The target is an N-acetylmuramoyl-L-alanine amidase from a spirochete endosymbiont of Olavius algarvensis. The site combines helices from the start, later part and end of its chain with a neighbouring loop, offering hydrophobic side chains, charged groups and exposed backbone.

Target sequence: MPGGPKLLKYFNRLFESGADTLKIRMKIEQHHLSINPYSRSGKLLHEVKTIVMHWVGNAGSSAETNRNFFESRKDGKQGYGSAHYIVGIDGEVIECIPTSEAAWHVGSKSYTVYTRSYLTDGNPNYCTIGIEMCHPRSEGAFTYATLFAACELAGSICEEHHLNPYRDITTHKAIVGWKDCPKHWCENPGELQRFQRKVAGSMGL

The starting design is an 82-residue minibinder: MDYQELNRELAAMSDAELLELLRQAKDRALRRGISASSVRNPETARILRMSDAEISRMLRSMSRDEQQERIARFLRDLSRRR

Co-folded model of the target and the binder:
Amino acid sequence: MPGGPKLLKYFNRLFESGADTLKIRMKIEQHHLSINPYSRSGKLLHEVKTIVMHWVGNAGSSAETNRNFFESRKDGKQGYGSAHYIVGIDGEVIECIPTSEAAWHVGSKSYTVYTRSYLTDGNPNYCTIGIEMCHPRSEGAFTYATLFAACELAGSICEEHHLNPYRDITTHKAIVGWKDCPKHWCENPGELQRFQRKVAGSMGL
Amino acid sequence: MDYQELNRELAAMSDAELLELLRQAKDRALRRGISASSVRNPETARILRMSDAEISRMLRSMSRDEQQERIARFLRDLSRRR
Repeated sequence: MPGGPKLLKYFNRLFESGADTLKIRMKIEQHHLSINPYSRSGKLLHEVKTIVMHWVGNAGSSAETNRNFFESRKDGKQGYGSAHYIVGIDGEVIECIPTSEAAWHVGSKSYTVYTRSYLTDGNPNYCTIGIEMCHPRSEGAFTYATLFAACELAGSICEEHHLNPYRDITTHKAIVGWKDCPKHWCENPGELQRFQRKVAGSMGL
Repeated sequence: MDYQELNRELAAMSDAELLELLRQAKDRALRRGISASSVRNPETARILRMSDAEISRMLRSMSRDEQQERIARFLRDLSRRR
């Protein structure tokens, strides 16, 4: 059929020829921030205890745009803030900071009871991986492309660090208590648990 | 193929093309000896046990976004099984 999508035509050809199978994998674009005190200090992550999910809060922005915003903090005029990963509206994934290092994604003057049970030196930035999710609209609902890629990313982290996706994937809100991040999940109870279930499924749990 | 490319391709398909893609992917997996017991994701395993009619009913019960996500996960899980 003329004008059919490339994927369907490709799959049909593989079926008929018996050739190699379709390969689908997560592409993580490494676009690391410059070392600087405000977004990438170079300090080592002490342990990976928890994955913390965030929204970017900048509707319609790309993963690259948000990566460049973190980079722009290096001049010291826009405060502290970063994350290890940004997952874009179309499912693109950028690694901003290697997971051997801490990112500045959960700084606060006070923390929840949940967070205090995991702190060893009072700063959860040293024991968590931060994933930022882009969204097309200010209401903050994520596309399925974003959620699919974020799920696969979180699953790979859970496998690497032997984390339990039901216990060890949480939100910025759960860490600090005062910030409604990610907004859509704070406003729609059950969305975090739905995400955790999808991560567990991808891991065979 | 990466996830951005996969999602872009799926978004460009009609409902009939999505159904045909899922059907063909299932049939191909079964012919290559991939069984429901050999995949770790229970949703993927469930699809491998479905008839064509069951697949059609499942997709009709979903929003377009849910259809795309389910198919993307199925294709991803099959690519992992090699």

All structures and outcomes here are computed predictions, with no measured affinities behind them.

What does A72V do in the binder's fifth helix? Predicted binding is sharply reduced from the start. Alanine and valine both rest against the target's Phe148, so the contacts say little. The position may have limited room for a larger side chain.

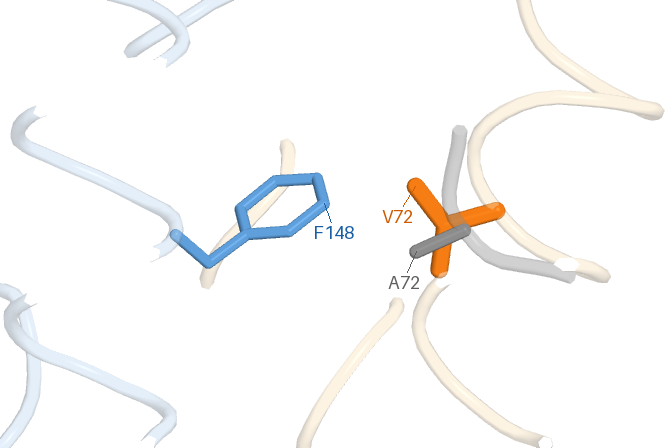
A72V beside the target's Phe148, with the old side chain gray, the new one orange and target residues blue. Dashes in these pictures mark polar contacts in a single prediction; the description keeps to bonds found in a majority of the models.

How does R73M fare next door? It improves predicted binding and becomes the running best. Arginine lies against the target's Phe148, Cys151 and Lys198, bringing two positive charges together. Methionine only grazes Phe148, so the gain plausibly comes from replacing a repelled, polar group with a nonpolar one.

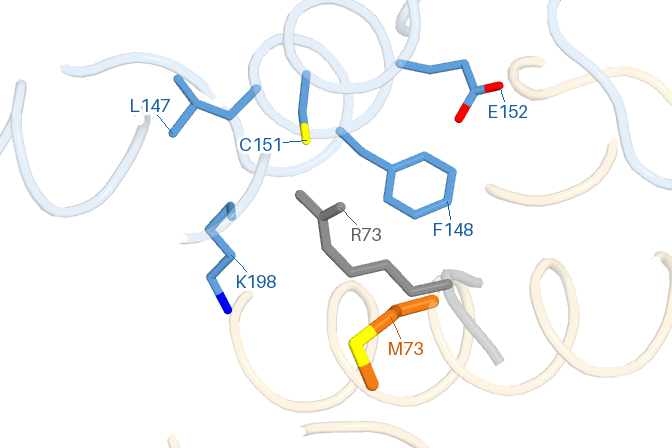
R73M with the target's Phe148, Cys151 and Lys198.

What about Y3I, in the first helix? This change is predicted to be strongly deleterious. The binder's Tyr3 spans the target's loop (Ile24, Arg25, Met26) and a helix (Phe148, Ala149, Glu152), hydrogen bonding to Glu152. Isoleucine gains a backbone hydrogen bond to Arg25 but loses Ile24, Ala149 and the bond to Glu152. It seems too short to replace the ring.

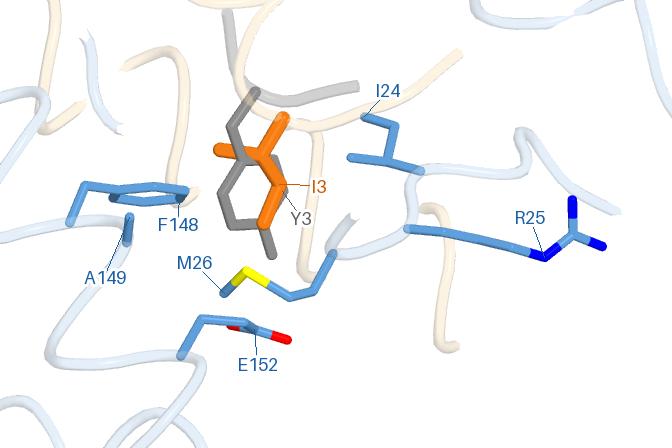
Y3I among the target's Ile24, Met26, Phe148 and Glu152.

Where does M73Q lead? The candidate is far inferior by the score. Glutamine sits more fully against the target's Phe148, while the binder's Glu43 loses a salt bridge to target Lys198. Being uncharged is evidently not enough here, and partly burying a polar amide may be costly.

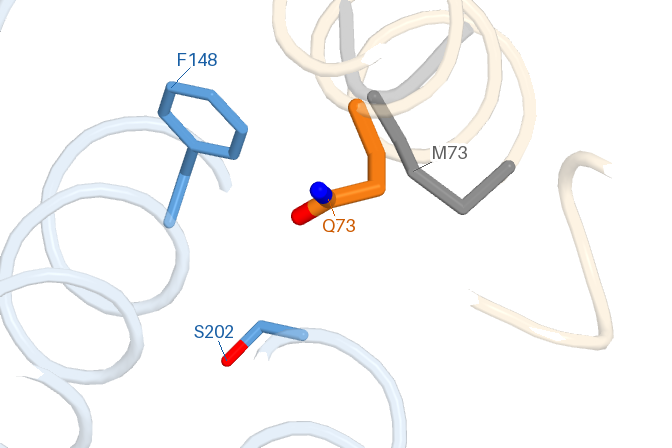
M73Q near the target's Phe148 and Ser202.

What happens with S79G, in the binder's tail? Predicted binding is essentially unchanged, and the running best stays. Serine touches the target's Lys23 and Ile24 and hydrogen bonds to the latter's backbone, whereas glycine just brushes Thr21. New contacts from binder Arg32 and Leu78 to target Gly18 and Thr21 may compensate.

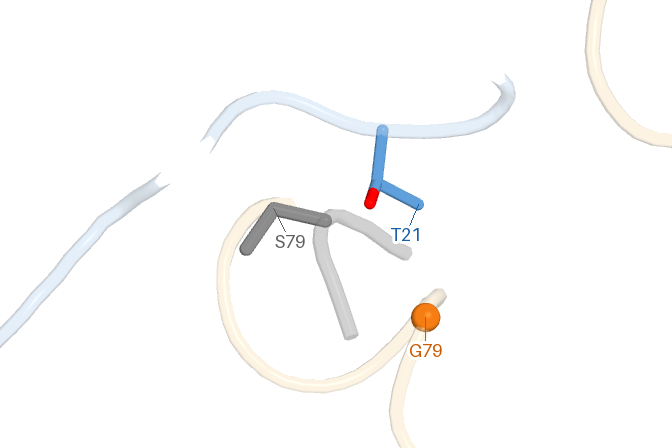
S79G near the target's Thr21, with the old binder laid onto the new pose.

And the combination N7H+E17Q+S79G? It is superior by the score, and all three changes carry forward. The binder's Asn7 touches only target Ala145; histidine also reaches Phe148 and hydrogen bonds to Tyr144, which gains a bond from binder Gln68 too. Binder position 17 gives up a faint contact with target Gly4, and the tail behaves as before. Histidine is a plausible source of the gain, but it is not tested alone.

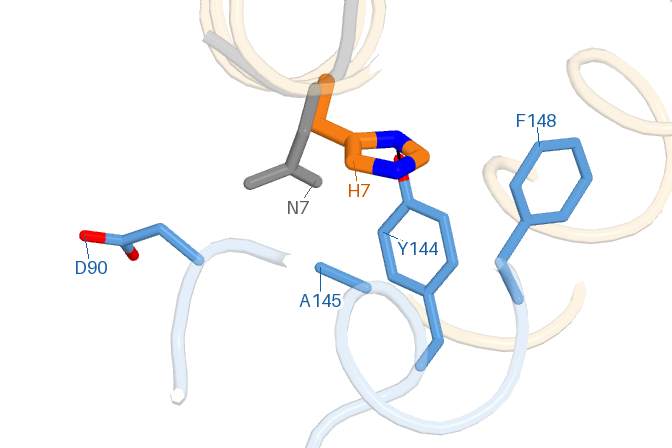
N7H with the target's Tyr144, Ala145 and Phe148.

How does Y3I+D65N+R80K compare? Predicted binding is greatly reduced. Isoleucine loses tyrosine's contacts with the target's Ile24 and Glu152. Binder position 65 still skims target Tyr144, and position 80 keeps its salt bridge to Glu152, so the missing ring is the likeliest cause.

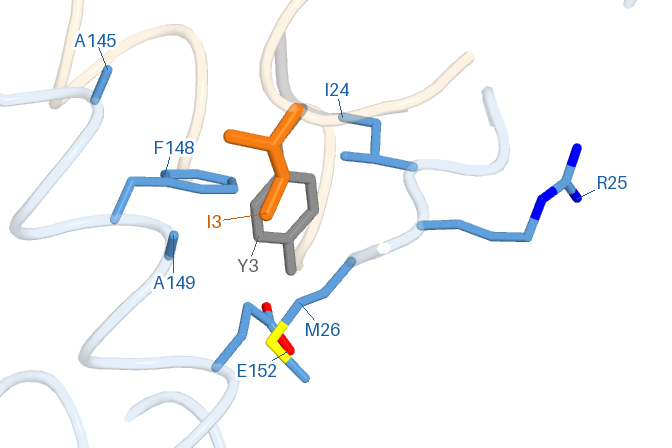
Y3I with the target's Ile24, Met26, Phe148 and Ala149.

What is the effect of Q68M, in the fifth helix? It is predicted to be neutral and is not kept. Methionine stays against the target's Tyr144 without glutamine's hydrogen bond, which suggests that this bond adds little, or that nonpolar contact can replace it.

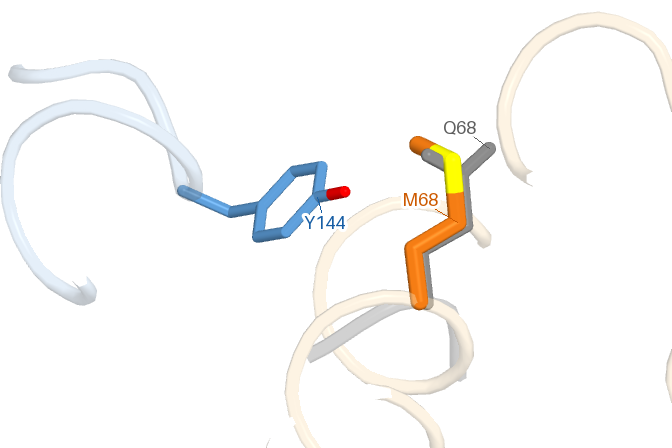
Q68M beside the target's Tyr144.

What comes of Y3I+L19V+R80K? By the score, it is far inferior to the running best. Binder position 19 has no stable target contact either way, and lysine preserves the salt bridge to target Glu152. Isoleucine again fails to reach target Ile24, in line with its cost as a single change.

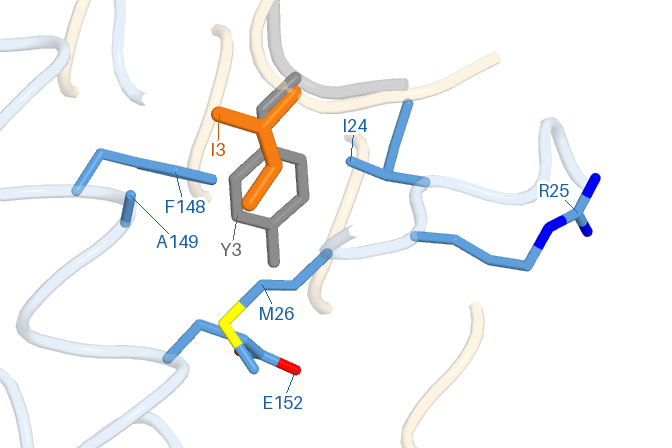
Y3I with the target's Ile24, Arg25, Phe148 and Glu152.

How about M1H+Y3I+M73F? The set is predicted to be highly deleterious, and the binder cannot be placed reliably. In the running best, binder Met1 touches target Leu7 and Tyr10 and pairs its backbone with Lys23 and Arg25, while binder Met73 grazes Phe148. Y3I is already suspect, but there are no dependable new contacts with which to divide the blame.

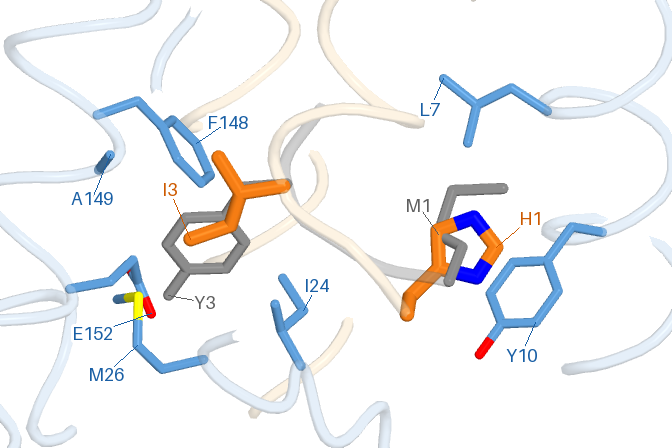
Y3I and M1H near the target's Leu7, Tyr10, Ile24 and Phe148.

What does L6I, a swap of isomers in the first helix, produce? Predicted binding is reduced. Isoleucine keeps the target's Ile24 and adds Leu7, but binder Ala12 and Leu78 lose touch with target Gly3 and Thr21. Branching closer to the backbone may shift how the helix sits.

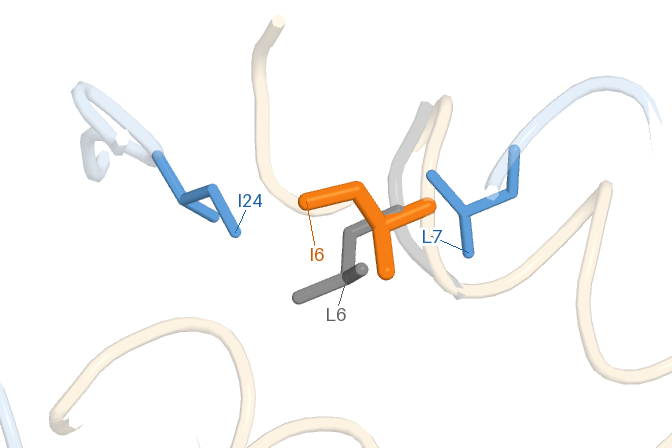
L6I with the target's Leu7 and Ile24.

Where does Y3P+Q17L+R31L land? It is far inferior by the score, with no trustworthy bound arrangement. Binder positions 17 and 31 have no lasting target contacts to lose. Proline removes the Tyr3 ring and constrains the backbone, making it the probable culprit.

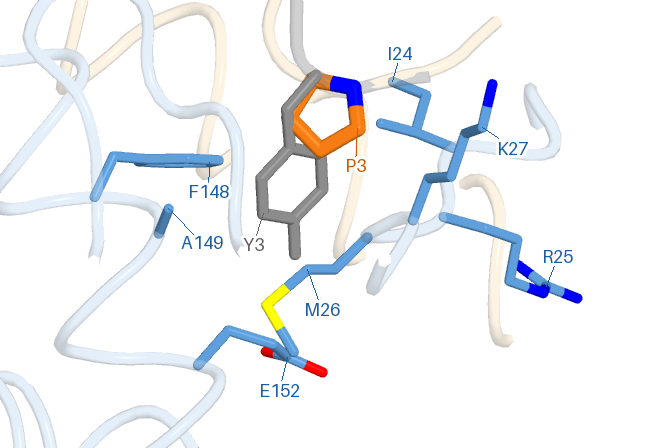
Y3P near the target's Ile24, Met26 and Phe148, with the variant laid onto the earlier design's pose.

What follows from I34F+R40M+R76Y? Predicted binding is heavily reduced, and the binder's placement is again uncertain. Beforehand, binder Ile34 skims target Asp20 and Thr21, while Arg40 and Arg76 form salt bridges to target Glu159 and Glu152. Losing both charge pairs could explain the drop, though the new rings may also contribute.

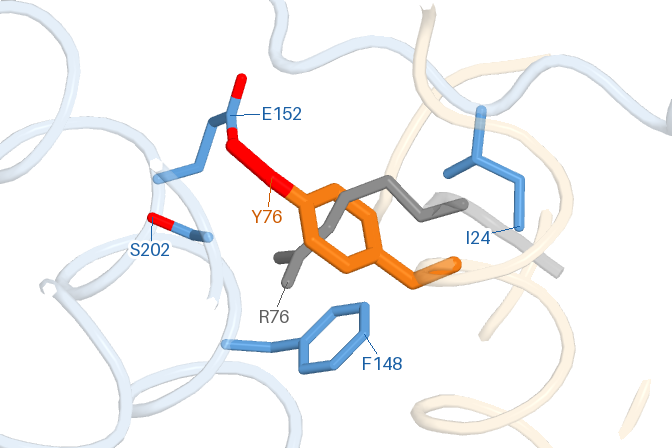
R76Y near the target's Ile24, Phe148 and Glu152.

How does L10I+Q17E+D65L perform? These changes are predicted to be strongly deleterious together. The binder's Leu10 rests on target Leu7, which isoleucine hardly reaches. Binder Glu17 only brushes target Gly4 and Pro5, and target Tyr144 loses both its light contact with position 65 and its bond to binder Gln68. Several small losses may add up.

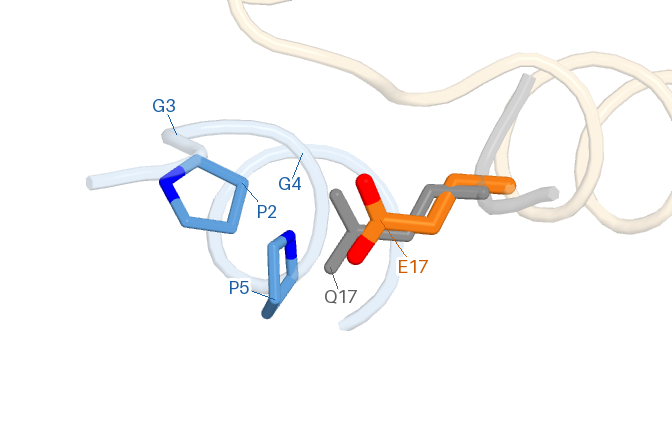
Q17E near the target's Gly4 and Pro5.

And E5L+A12L+N41S? Predicted binding is much reduced. Binder position 5 stays off the target, Leu12 trades alanine's contact with target Gly3 for a glancing one with Pro2, and Ser41 loses asparagine's contact with target Gly201. The leucines appear to add hydrophobic surface with little to bury it against.

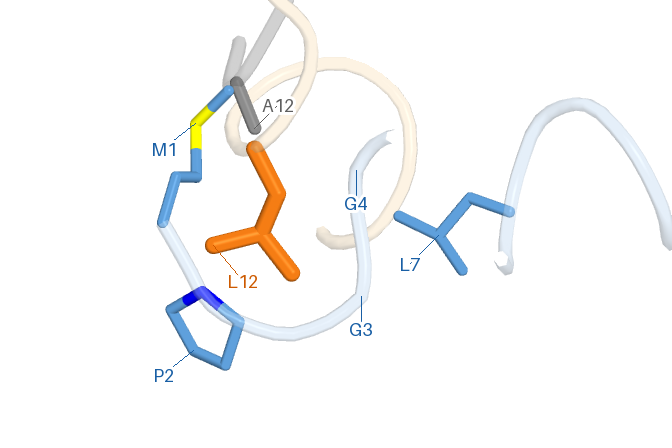
A12L near the target's Pro2, Gly3 and Leu7.

What does R80K do alone? Predicted binding is about unchanged, and arginine stays. Either side chain forms the salt bridge to target Glu152, so charge seems to matter more than shape. This also points away from R80K as the cause of the earlier combined losses.

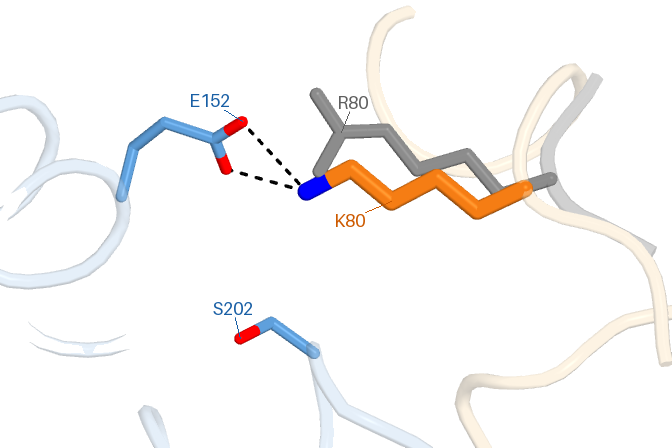
R80K with the target's Glu152 and Ser202.

What is the result of E5D+I34M+A72F? The candidate is inferior by the score. Binder position 5 remains out of contact, and position 34 loses its faint touch on the target's loop. Binder Phe72 reaches target Tyr144 as well as Phe148, but binder His7 comes off Phe148. Crowding would fit the A72V result, although this candidate does not isolate it.

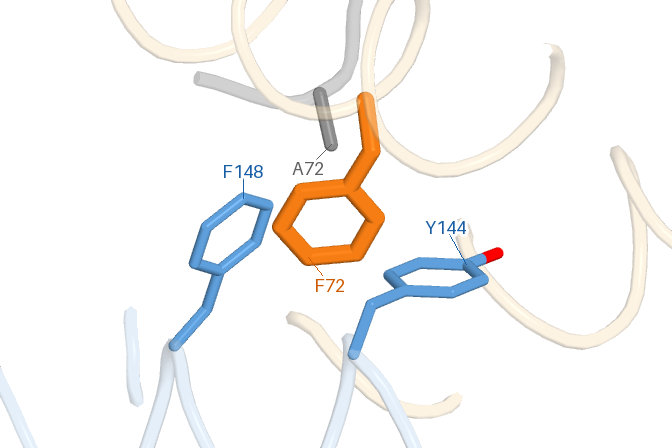
A72F beside the target's Tyr144 and Phe148.

The overall best design carries N7H+E17Q+R73M+S79G, with a confidently modelled interface and predicted binding greatly improved over the start: MDYQELHRELAAMSDAQLLELLRQAKDRALRRGISASSVRNPETARILRMSDAEISRMLRSMSRDEQQERIAMFLRDLGRRR

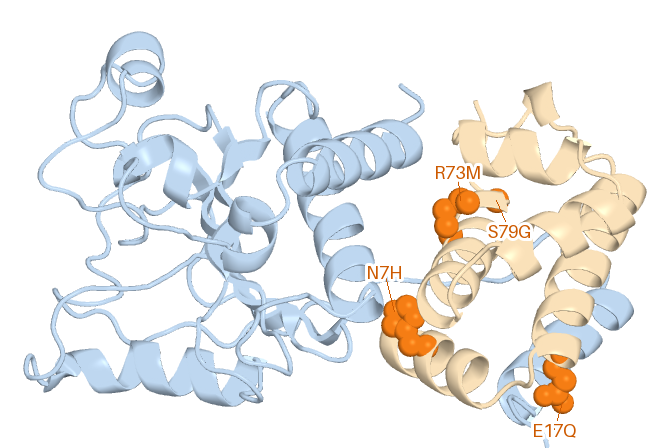
The final complex, with the target pale blue, the binder pale orange and side chains that differ from the start as orange spheres.

The predictions favor a binder whose first and fifth helices close around the target's Tyr144 and Phe148. On the binder, that means tyrosine at position 3 to span the target's loop and helix, leucine at 6, small alanine at 72 and nonpolar methionine at 73. Combined changes lend less direct support to histidine at 7, leucine at 10, and arginines at 40 and 76 facing target Glu159 and Glu152. Position 80 accepts arginine or lysine, 68 glutamine or methionine, and 79 serine or glycine.

The same predictions argue against removing the ring at binder position 3, adding bulk at 72, or placing a positive or polar group at 73, near target Phe148 and Lys198. They also give no encouragement to extra hydrophobic side chains at the rim, where the target offers little to cover them.